Fitting a Helical Minibinder to a Vibrio Phosphatase Domain

A proline flanked by valine and isoleucine makes a nonpolar ridge in one loop of the target, a phosphotyrosine protein phosphatase I domain-containing protein from Vibrio. Here a 74-residue minibinder is varied against that loop and its surroundings. Every structure and every effect on binding described below is predicted by computer rather than measured.

Target sequence: MTKILFLCSGNYYRSRFCELYFNHLATHHSLPHRASSAALLRDLDNTGNEGAIAKEVFNKLKSLNAQLIDAHRMPRIAHNEDLINADLVYAASESEHRPMVAQHFPNMVNKVQFFQVEDVPIMTPNEAFALLTAEVDQLIHSLRSV

Starting binder: MIEELEKILEVLDKEMRELAKIQLKVLKKIHEKGAMDELANELYGVAHEGRQVWYPIDDTLNKIARIKRGEIPN

Predicted structure:
Amino acid sequence: MTKILFLCSGNYYRSRFCELYFNHLATHHSLPHRASSAALLRDLDNTGNEGAIAKEVFNKLKSLNAQLIDAHRMPRIAHNEDLINADLVYAASESEHRPMVAQHFPNMVNKVQFFQVEDVPIMTPNEAFALLTAEVDQLIHSLRSV
Amino acid sequence: MIEELEKILEVLDKEMRELAKIQLKVLKKIHEKGAMDELANELYGVAHEGRQVWYPIDDTLNKIARIKRGEIPN
Repeated sequence: MTKILFLCSGNYYRSRFCELYFNHLATHHSLPHRASSAALLRDLDNTGNEGAIAKEVFNKLKSLNAQLIDAHRMPRIAHNEDLINADLVYAASESEHRPMVAQHFPNMVNKVQFFQVEDVPIMTPNEAFALLTAEVDQLIHSLRSV
Repeated sequence: MIEELEKILEVLDKEMRELAKIQLKVLKKIHEKGAMDELANELYGVAHEGRQVWYPIDDTLNKIARIKRGEIPN
């Protein structure tokens, strides 16, 4: 079993989509691999985010006919143990998240791989989801046993 | 008329995207200094408020595009 950790700033939109979509695909393909996700922000009380996931994430997963496994879990802050225990770690935006990882997890920066998926409004949700689905699809394909 | 509205909203959308890029540069510098979590949290809150202004602009632009394609009525 490979343990995947997805990171973004608030654990509400990009990393939650990656987690839920990955776990849907892993279950669909009967793979033992599982993803979790967490926030790089150190305080989630003042983000203005309401509920467990962004409406856009919910709508996109529905359009993909995805099973919404654990979609009601609230955003959570990443801790050292999350990064240590993961086999693979991905953050959604190199430009946004590399500085945050370097500040909060300086001894683990080299463990984190970075996508190039920016938050709204720099990228629209449609643009971001196109890139995130491609990244997660590629990760699933690389993990499938022949 | 609908084309003029579309042009105005596209300018607003462009300016908001540029403001978001500037804000990201500021946040990067804050994180590189290794301090000021409170300032970073405040700027993330400002980003949230900006998204509340941006979403109606994006929704309206999408409706205009659908009207122009004949998918919904004026």

The proline is the target's Pro121, and the starting binder meets it with Arg17 and Ala20 from helix 1 and Trp54 from helix 2. Each design is made from, and compared with, the best one so far, called the template.

The first design combines Ala20Gln and Lys21Arg, and it ranks far worse. In the template, Ala20 rests against the target's Pro121 and Ile122, with Lys21 also on Ile122. The variant has no reliable placement on the target. Glutamine may be too long for a space that suits a methyl group, although its effect cannot be separated from the arginine's.

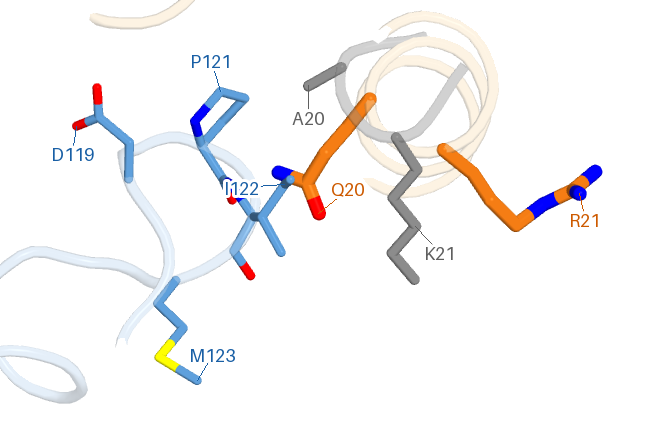
Ala20Gln and Lys21Arg laid onto the template's pose, with old side chains gray, new ones orange, and target residues including Pro121 and Ile122 blue. Dashes in these pictures mark polar contacts in a single prediction; some don't hold up in repeat predictions, and the text doesn't count them.

Ala20Val with Asn41Gln is predicted to bind much more weakly. Asn41, in binder helix 2, only grazes the target's Leu41 and Asp43, so suspicion falls on position 20, where branched valine could crowd the ridge and favors a helix less than alanine does. The modelled complex is too uncertain to confirm this.

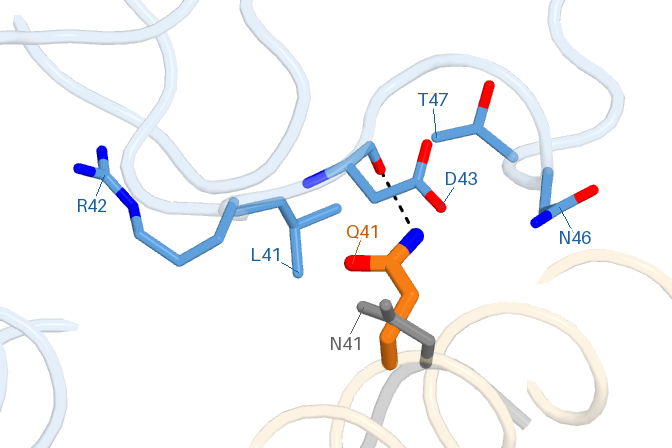
Asn41Gln near the target's Leu41, Arg42 and Asp43.

With Asp37Asn, Arg51Gln and Tyr55Lys, the modelled interaction gets far weaker. In the template's helix 2, Asp37 hydrogen-bonds to target Gln103, Arg51 forms a salt bridge with target Asp119, and Tyr55 hydrogen-bonds to target Glu56. Each mutation alters a charge, and no dependable pose emerges. Losing the arginine's attraction to an acidic patch is one plausible cause.

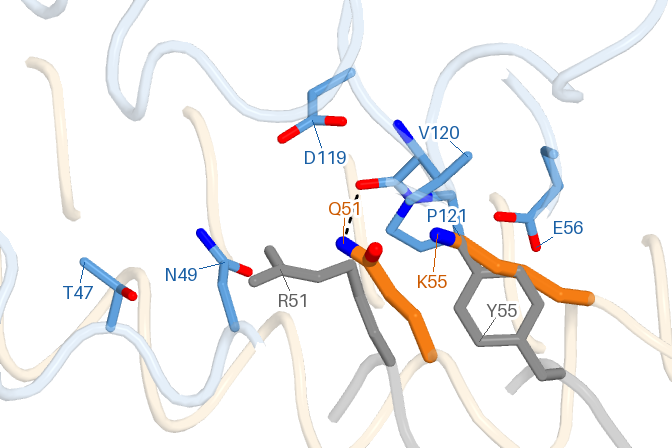
Arg51Gln and Tyr55Lys with the target's Glu56, Asp119 and Val120.

His31Gln, Gly34Ala and Tyr55Val together are expected to reduce affinity greatly. The binder's His31 lies on the target's Pro99 and Met100 and hydrogen-bonds to Gln103, which Gly34 brushes from the binder's loop. The new contacts are unresolved, but both rings are gone, and valine cannot reproduce tyrosine's hydrogen bond to target Glu56.

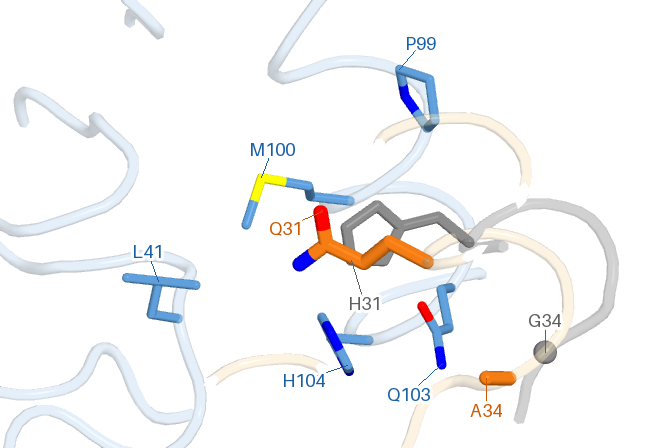
His31Gln and Gly34Ala overlaid on the template's pose near target Pro99, Met100 and Gln103.

A design carrying Met16Ala, Lys21Ser and Asn41Glu ranks far worse. Of the original residues, only Lys21 has a firm contact, with target Ile122, while Met16 just reaches target Pro121. Shortening both may strip nonpolar surface from around the ridge, though without a credible complex this remains conjecture.

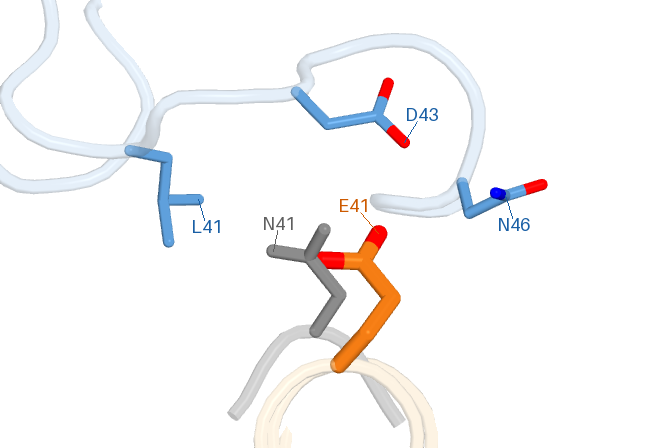
Asn41Glu superimposed on the template's pose beside target Leu41, Asp43 and Asn46.

Pairing Gly34Ala with Arg51Thr is predicted to weaken binding. The template's Arg51 reaches target Asp119 with its charged tip and also leans on target Val120. Short, neutral threonine is unlikely to do both jobs, but the variant's position is uncertain and the loop mutation may contribute.

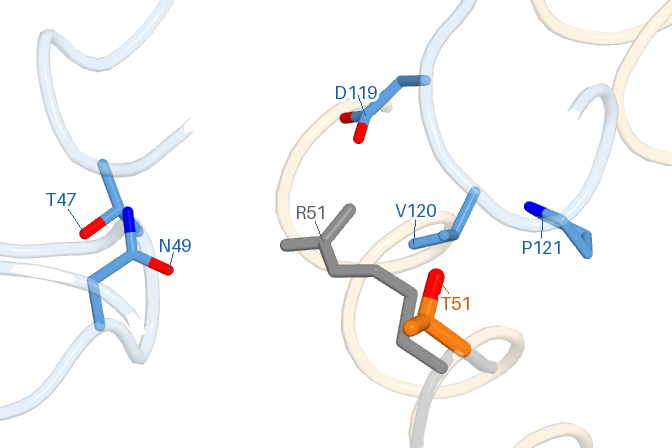
Arg51Thr with the target's Asp119, Val120 and Pro121.

Arg17Gln and His31Asn make the modelled interaction much weaker. The binder's Arg17 touches the target's Pro121, hydrogen-bonds to the backbone of Ile122 and pairs with Glu127. Glutamine cannot form that salt bridge, and asparagine offers target Pro99 and Met100 less surface than histidine does. Either could explain why no clear binding arrangement appears.

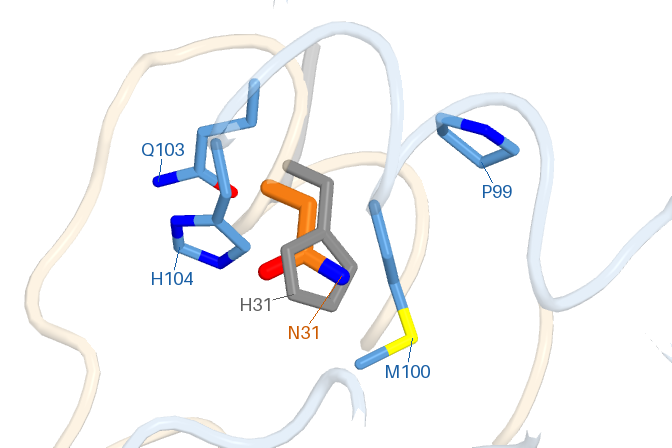
His31Asn near the target's Pro99, Met100, Gln103 and His104.

The combination of Asp37Gln, His48Leu and Trp54Phe is predicted to bind far more weakly. In the template, His48 sits against target Thr47 and Gly48, while Trp54 spreads over target Val120, Pro121, Thr124 and Pro125. A smaller ring would probably cover less of this loop, but the variant yields no trustworthy contacts, and no mutation is tested alone.

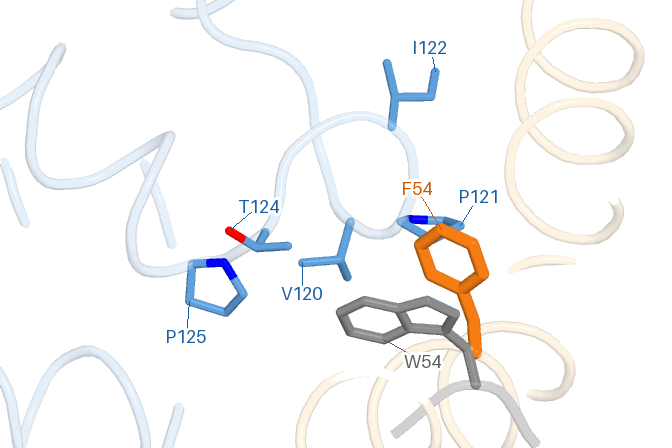
Trp54Phe laid onto the template's pose with target Val120, Pro121, Thr124 and Pro125.

Ala20Lys with Leu24Trp ranks far worse. Both enlarge helix 1 side chains that already touch the target, Ala20 at the ridge and Leu24 at Glu96. The binder no longer has a well-defined position, perhaps because the added bulk holds the helix away.

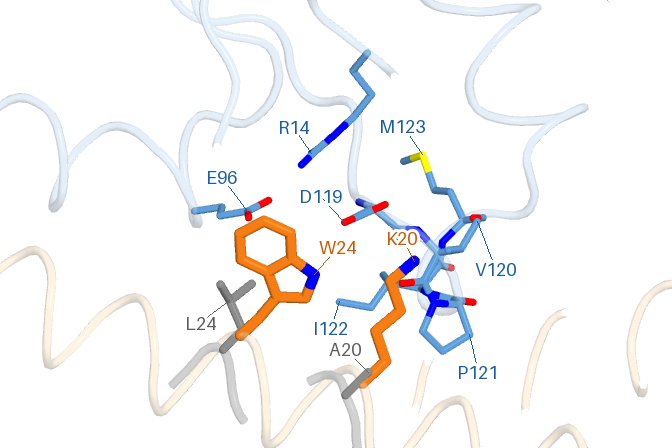
Leu24Trp and Ala20Lys overlaid on the template's pose near target Glu96, Pro121 and Ile122.

Introducing Ala20Pro, Gly34Pro and Tyr55Thr is expected to reduce affinity sharply. No convincing complex is found. Proline lacks a backbone amide hydrogen and may distort helix 1 where Ala20 meets the ridge, while threonine probably falls short of the target's Glu56 and Val120, which Tyr55 reaches.

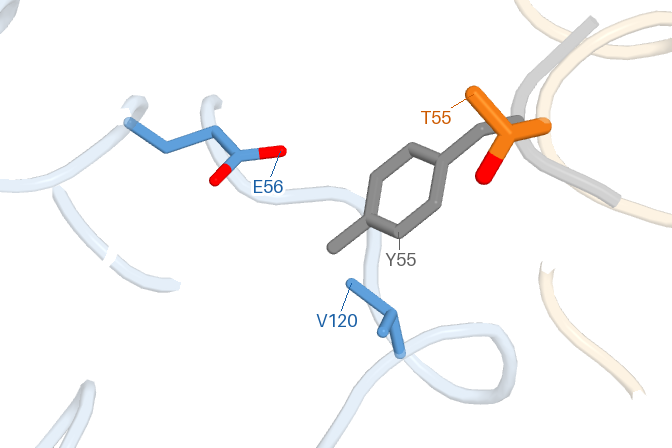
Tyr55Thr superimposed on the template's pose with target Glu56 and Val120.

Ala20Trp, Tyr44Trp and His48Leu are predicted to weaken binding greatly. The template's Tyr44 nestles against target Leu41 and Met100, and its His48 against target Thr47 and Gly48; where the replacements lie is unclear. Every substitute for Ala20 so far is larger and accompanies a steep decline, which suggests a tight space, though other mutations are always present.

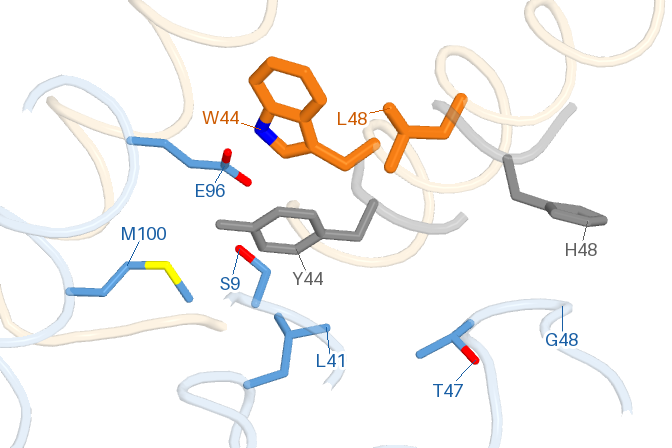
Tyr44Trp and His48Leu laid onto the template's pose near target Leu41, Thr47, Gly48 and Met100.

With Arg17Lys, Gln23Tyr and Gly50Ala, the modelled interaction gets stronger, and this design becomes the template. Lys17 still touches target Pro121 and hydrogen-bonds to its backbone, giving up arginine's links to target Ile122 and Glu127. Binder positions 23 and 50 make no steady target contact before or after, so the contacts do not explain the gain. Alanine in place of glycine may stabilize helix 2.

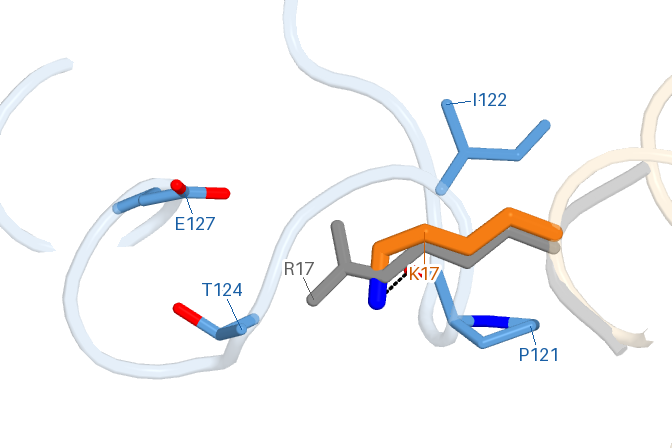
Arg17Lys with the target's Pro121, Ile122, Thr124 and Glu127.

Leu24Gln, Asn41Pro and Asp58Asn leave predicted binding about the same, and the template stays. Gln24 trades leucine's packing against target Glu96 and Ile122 for a hydrogen bond to Glu118. Pro41 settles on target Asp43, and position 58 still only skims target Thr124. Elsewhere, the binder's Tyr23 and Leu27 gain contact with target Glu96, while its Lys28 leaves target Pro99 and its Asp37 loses the bond to target Gln103. Gains and losses may cancel.

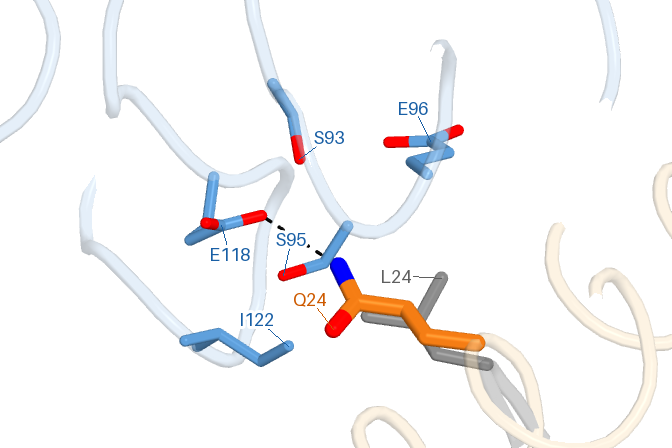
Leu24Gln among the target's Glu96, Glu118 and Ile122.

Pro56Lys with Thr60Val is predicted to bind far more tightly, and both mutations join the template. Neither helix 2 position has a steady target contact before or after, yet the pose shifts. The binder's Met16 now packs against target Val120 and Pro121, and its Tyr23 hydrogen-bonds to target Glu96. Meanwhile, Lys17 leaves target Pro121 and Ala20 leaves target Ile122. Removing a proline may let helix 2 straighten and reseat the binder, although the valine could share the credit.

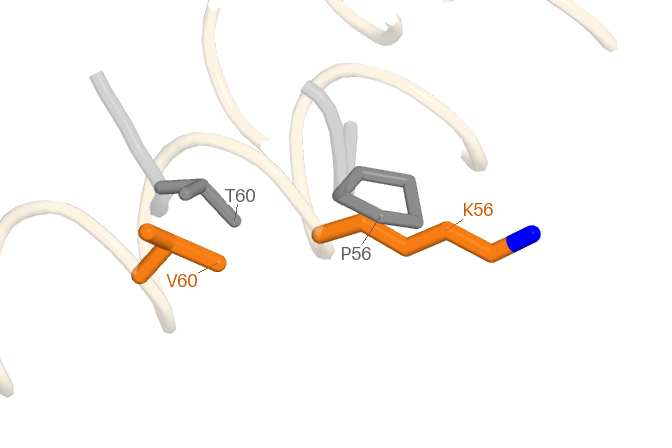
Pro56Lys and Thr60Val, with no target residue near enough to draw.

Ala35Pro with Asn41Glu ranks about the same and is not carried forward. In the binder's loop, Pro35 keeps alanine's contact with target Pro99 and Met100, but packing replaces the backbone hydrogen bond to Gln103. Position 41, which previously grazed target Leu41, now brings a negative charge near target Asp43. Any repulsion seems small or offset, perhaps by new packing of binder Arg51 against target Glu56.

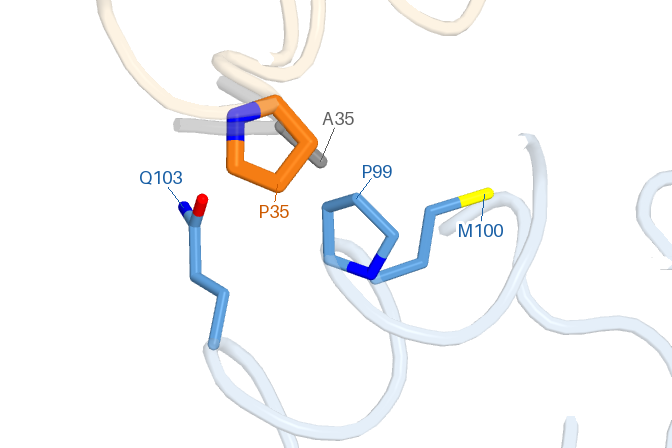
Ala35Pro beside the target's Pro99, Met100 and Gln103.

Leu27Glu and Ile30Gln are expected to reduce affinity greatly. In the template's helix 1, Leu27 rests on target Ser95 and Ile30 on target Pro99, whereas the variant cannot be placed with confidence. Polar side chains are costly to bury, and the glutamate may also be repelled by the target's nearby Glu96.

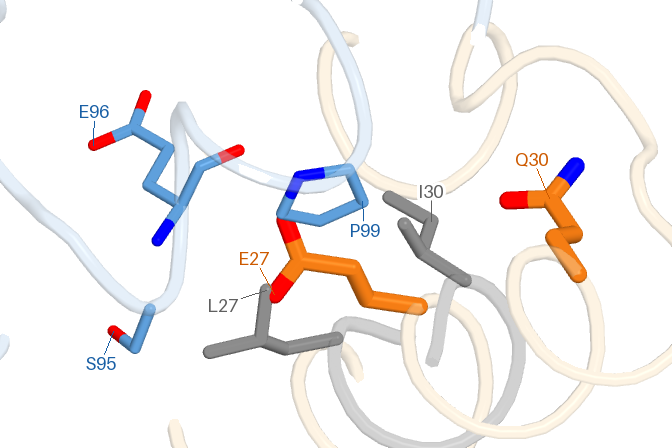
Leu27Glu and Ile30Gln overlaid on the template's pose near target Ser95, Glu96 and Pro99.

The best design overall carries Arg17Lys, Gln23Tyr, Gly50Ala, Pro56Lys and Thr60Val. It ranks far better than the starting binder, and its interface is predicted with confidence.

Final binder: MIEELEKILEVLDKEMKELAKIYLKVLKKIHEKGAMDELANELYGVAHEARQVWYKIDDVLNKIARIKRGEIPN

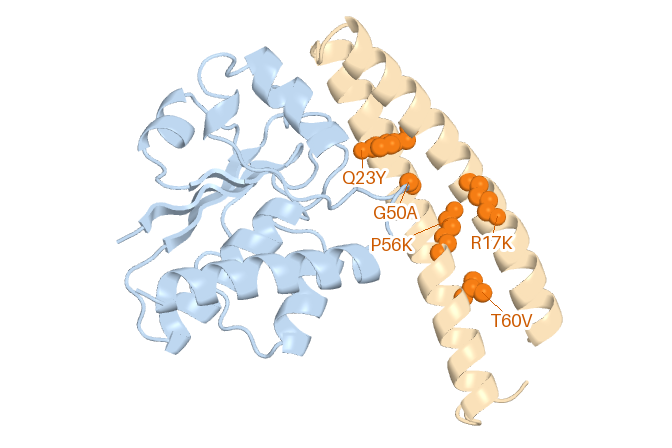
The final complex, with the target pale blue, the binder pale orange, and side chains that differ from the start as orange spheres.

The predictions favor a binder that surrounds the target's Val120, Pro121 and Ile122 with nonpolar surface. The binder's Met16, Leu19, Tyr23 and Leu24 supply the larger side chains, alanines at 20 and 50 allow a close approach, and Trp54 covers target Thr124 and Pro125. Along the target helix bearing Ser95, Pro99 and Met100, nonpolar residues suit binder positions 27, 30 and 35.

Polar groups complete the modelled interface. The binder's Tyr23 hydrogen-bonds to target Glu96, while positively charged Arg51 and the hydroxyl-bearing Tyr55 engage target Glu56. Rings that both pack and hydrogen-bond also serve at binder His31, Tyr44 and His48, whose bonding partners on the target are the Ser95 backbone, Asn49 and the Gly48 backbone, respectively.

Because the mutations always come in groups, advice on any single position is an inference. Within that limit, the predictions disfavor enlarging binder position 20, making 27 and 30 polar, neutralizing Arg51, or shrinking the aromatic side chains at the interface. They favor a helix 2 with alanine at 50 and with lysine and valine at 56 and 60, a pair that appears to shape the fit without steadily touching the target.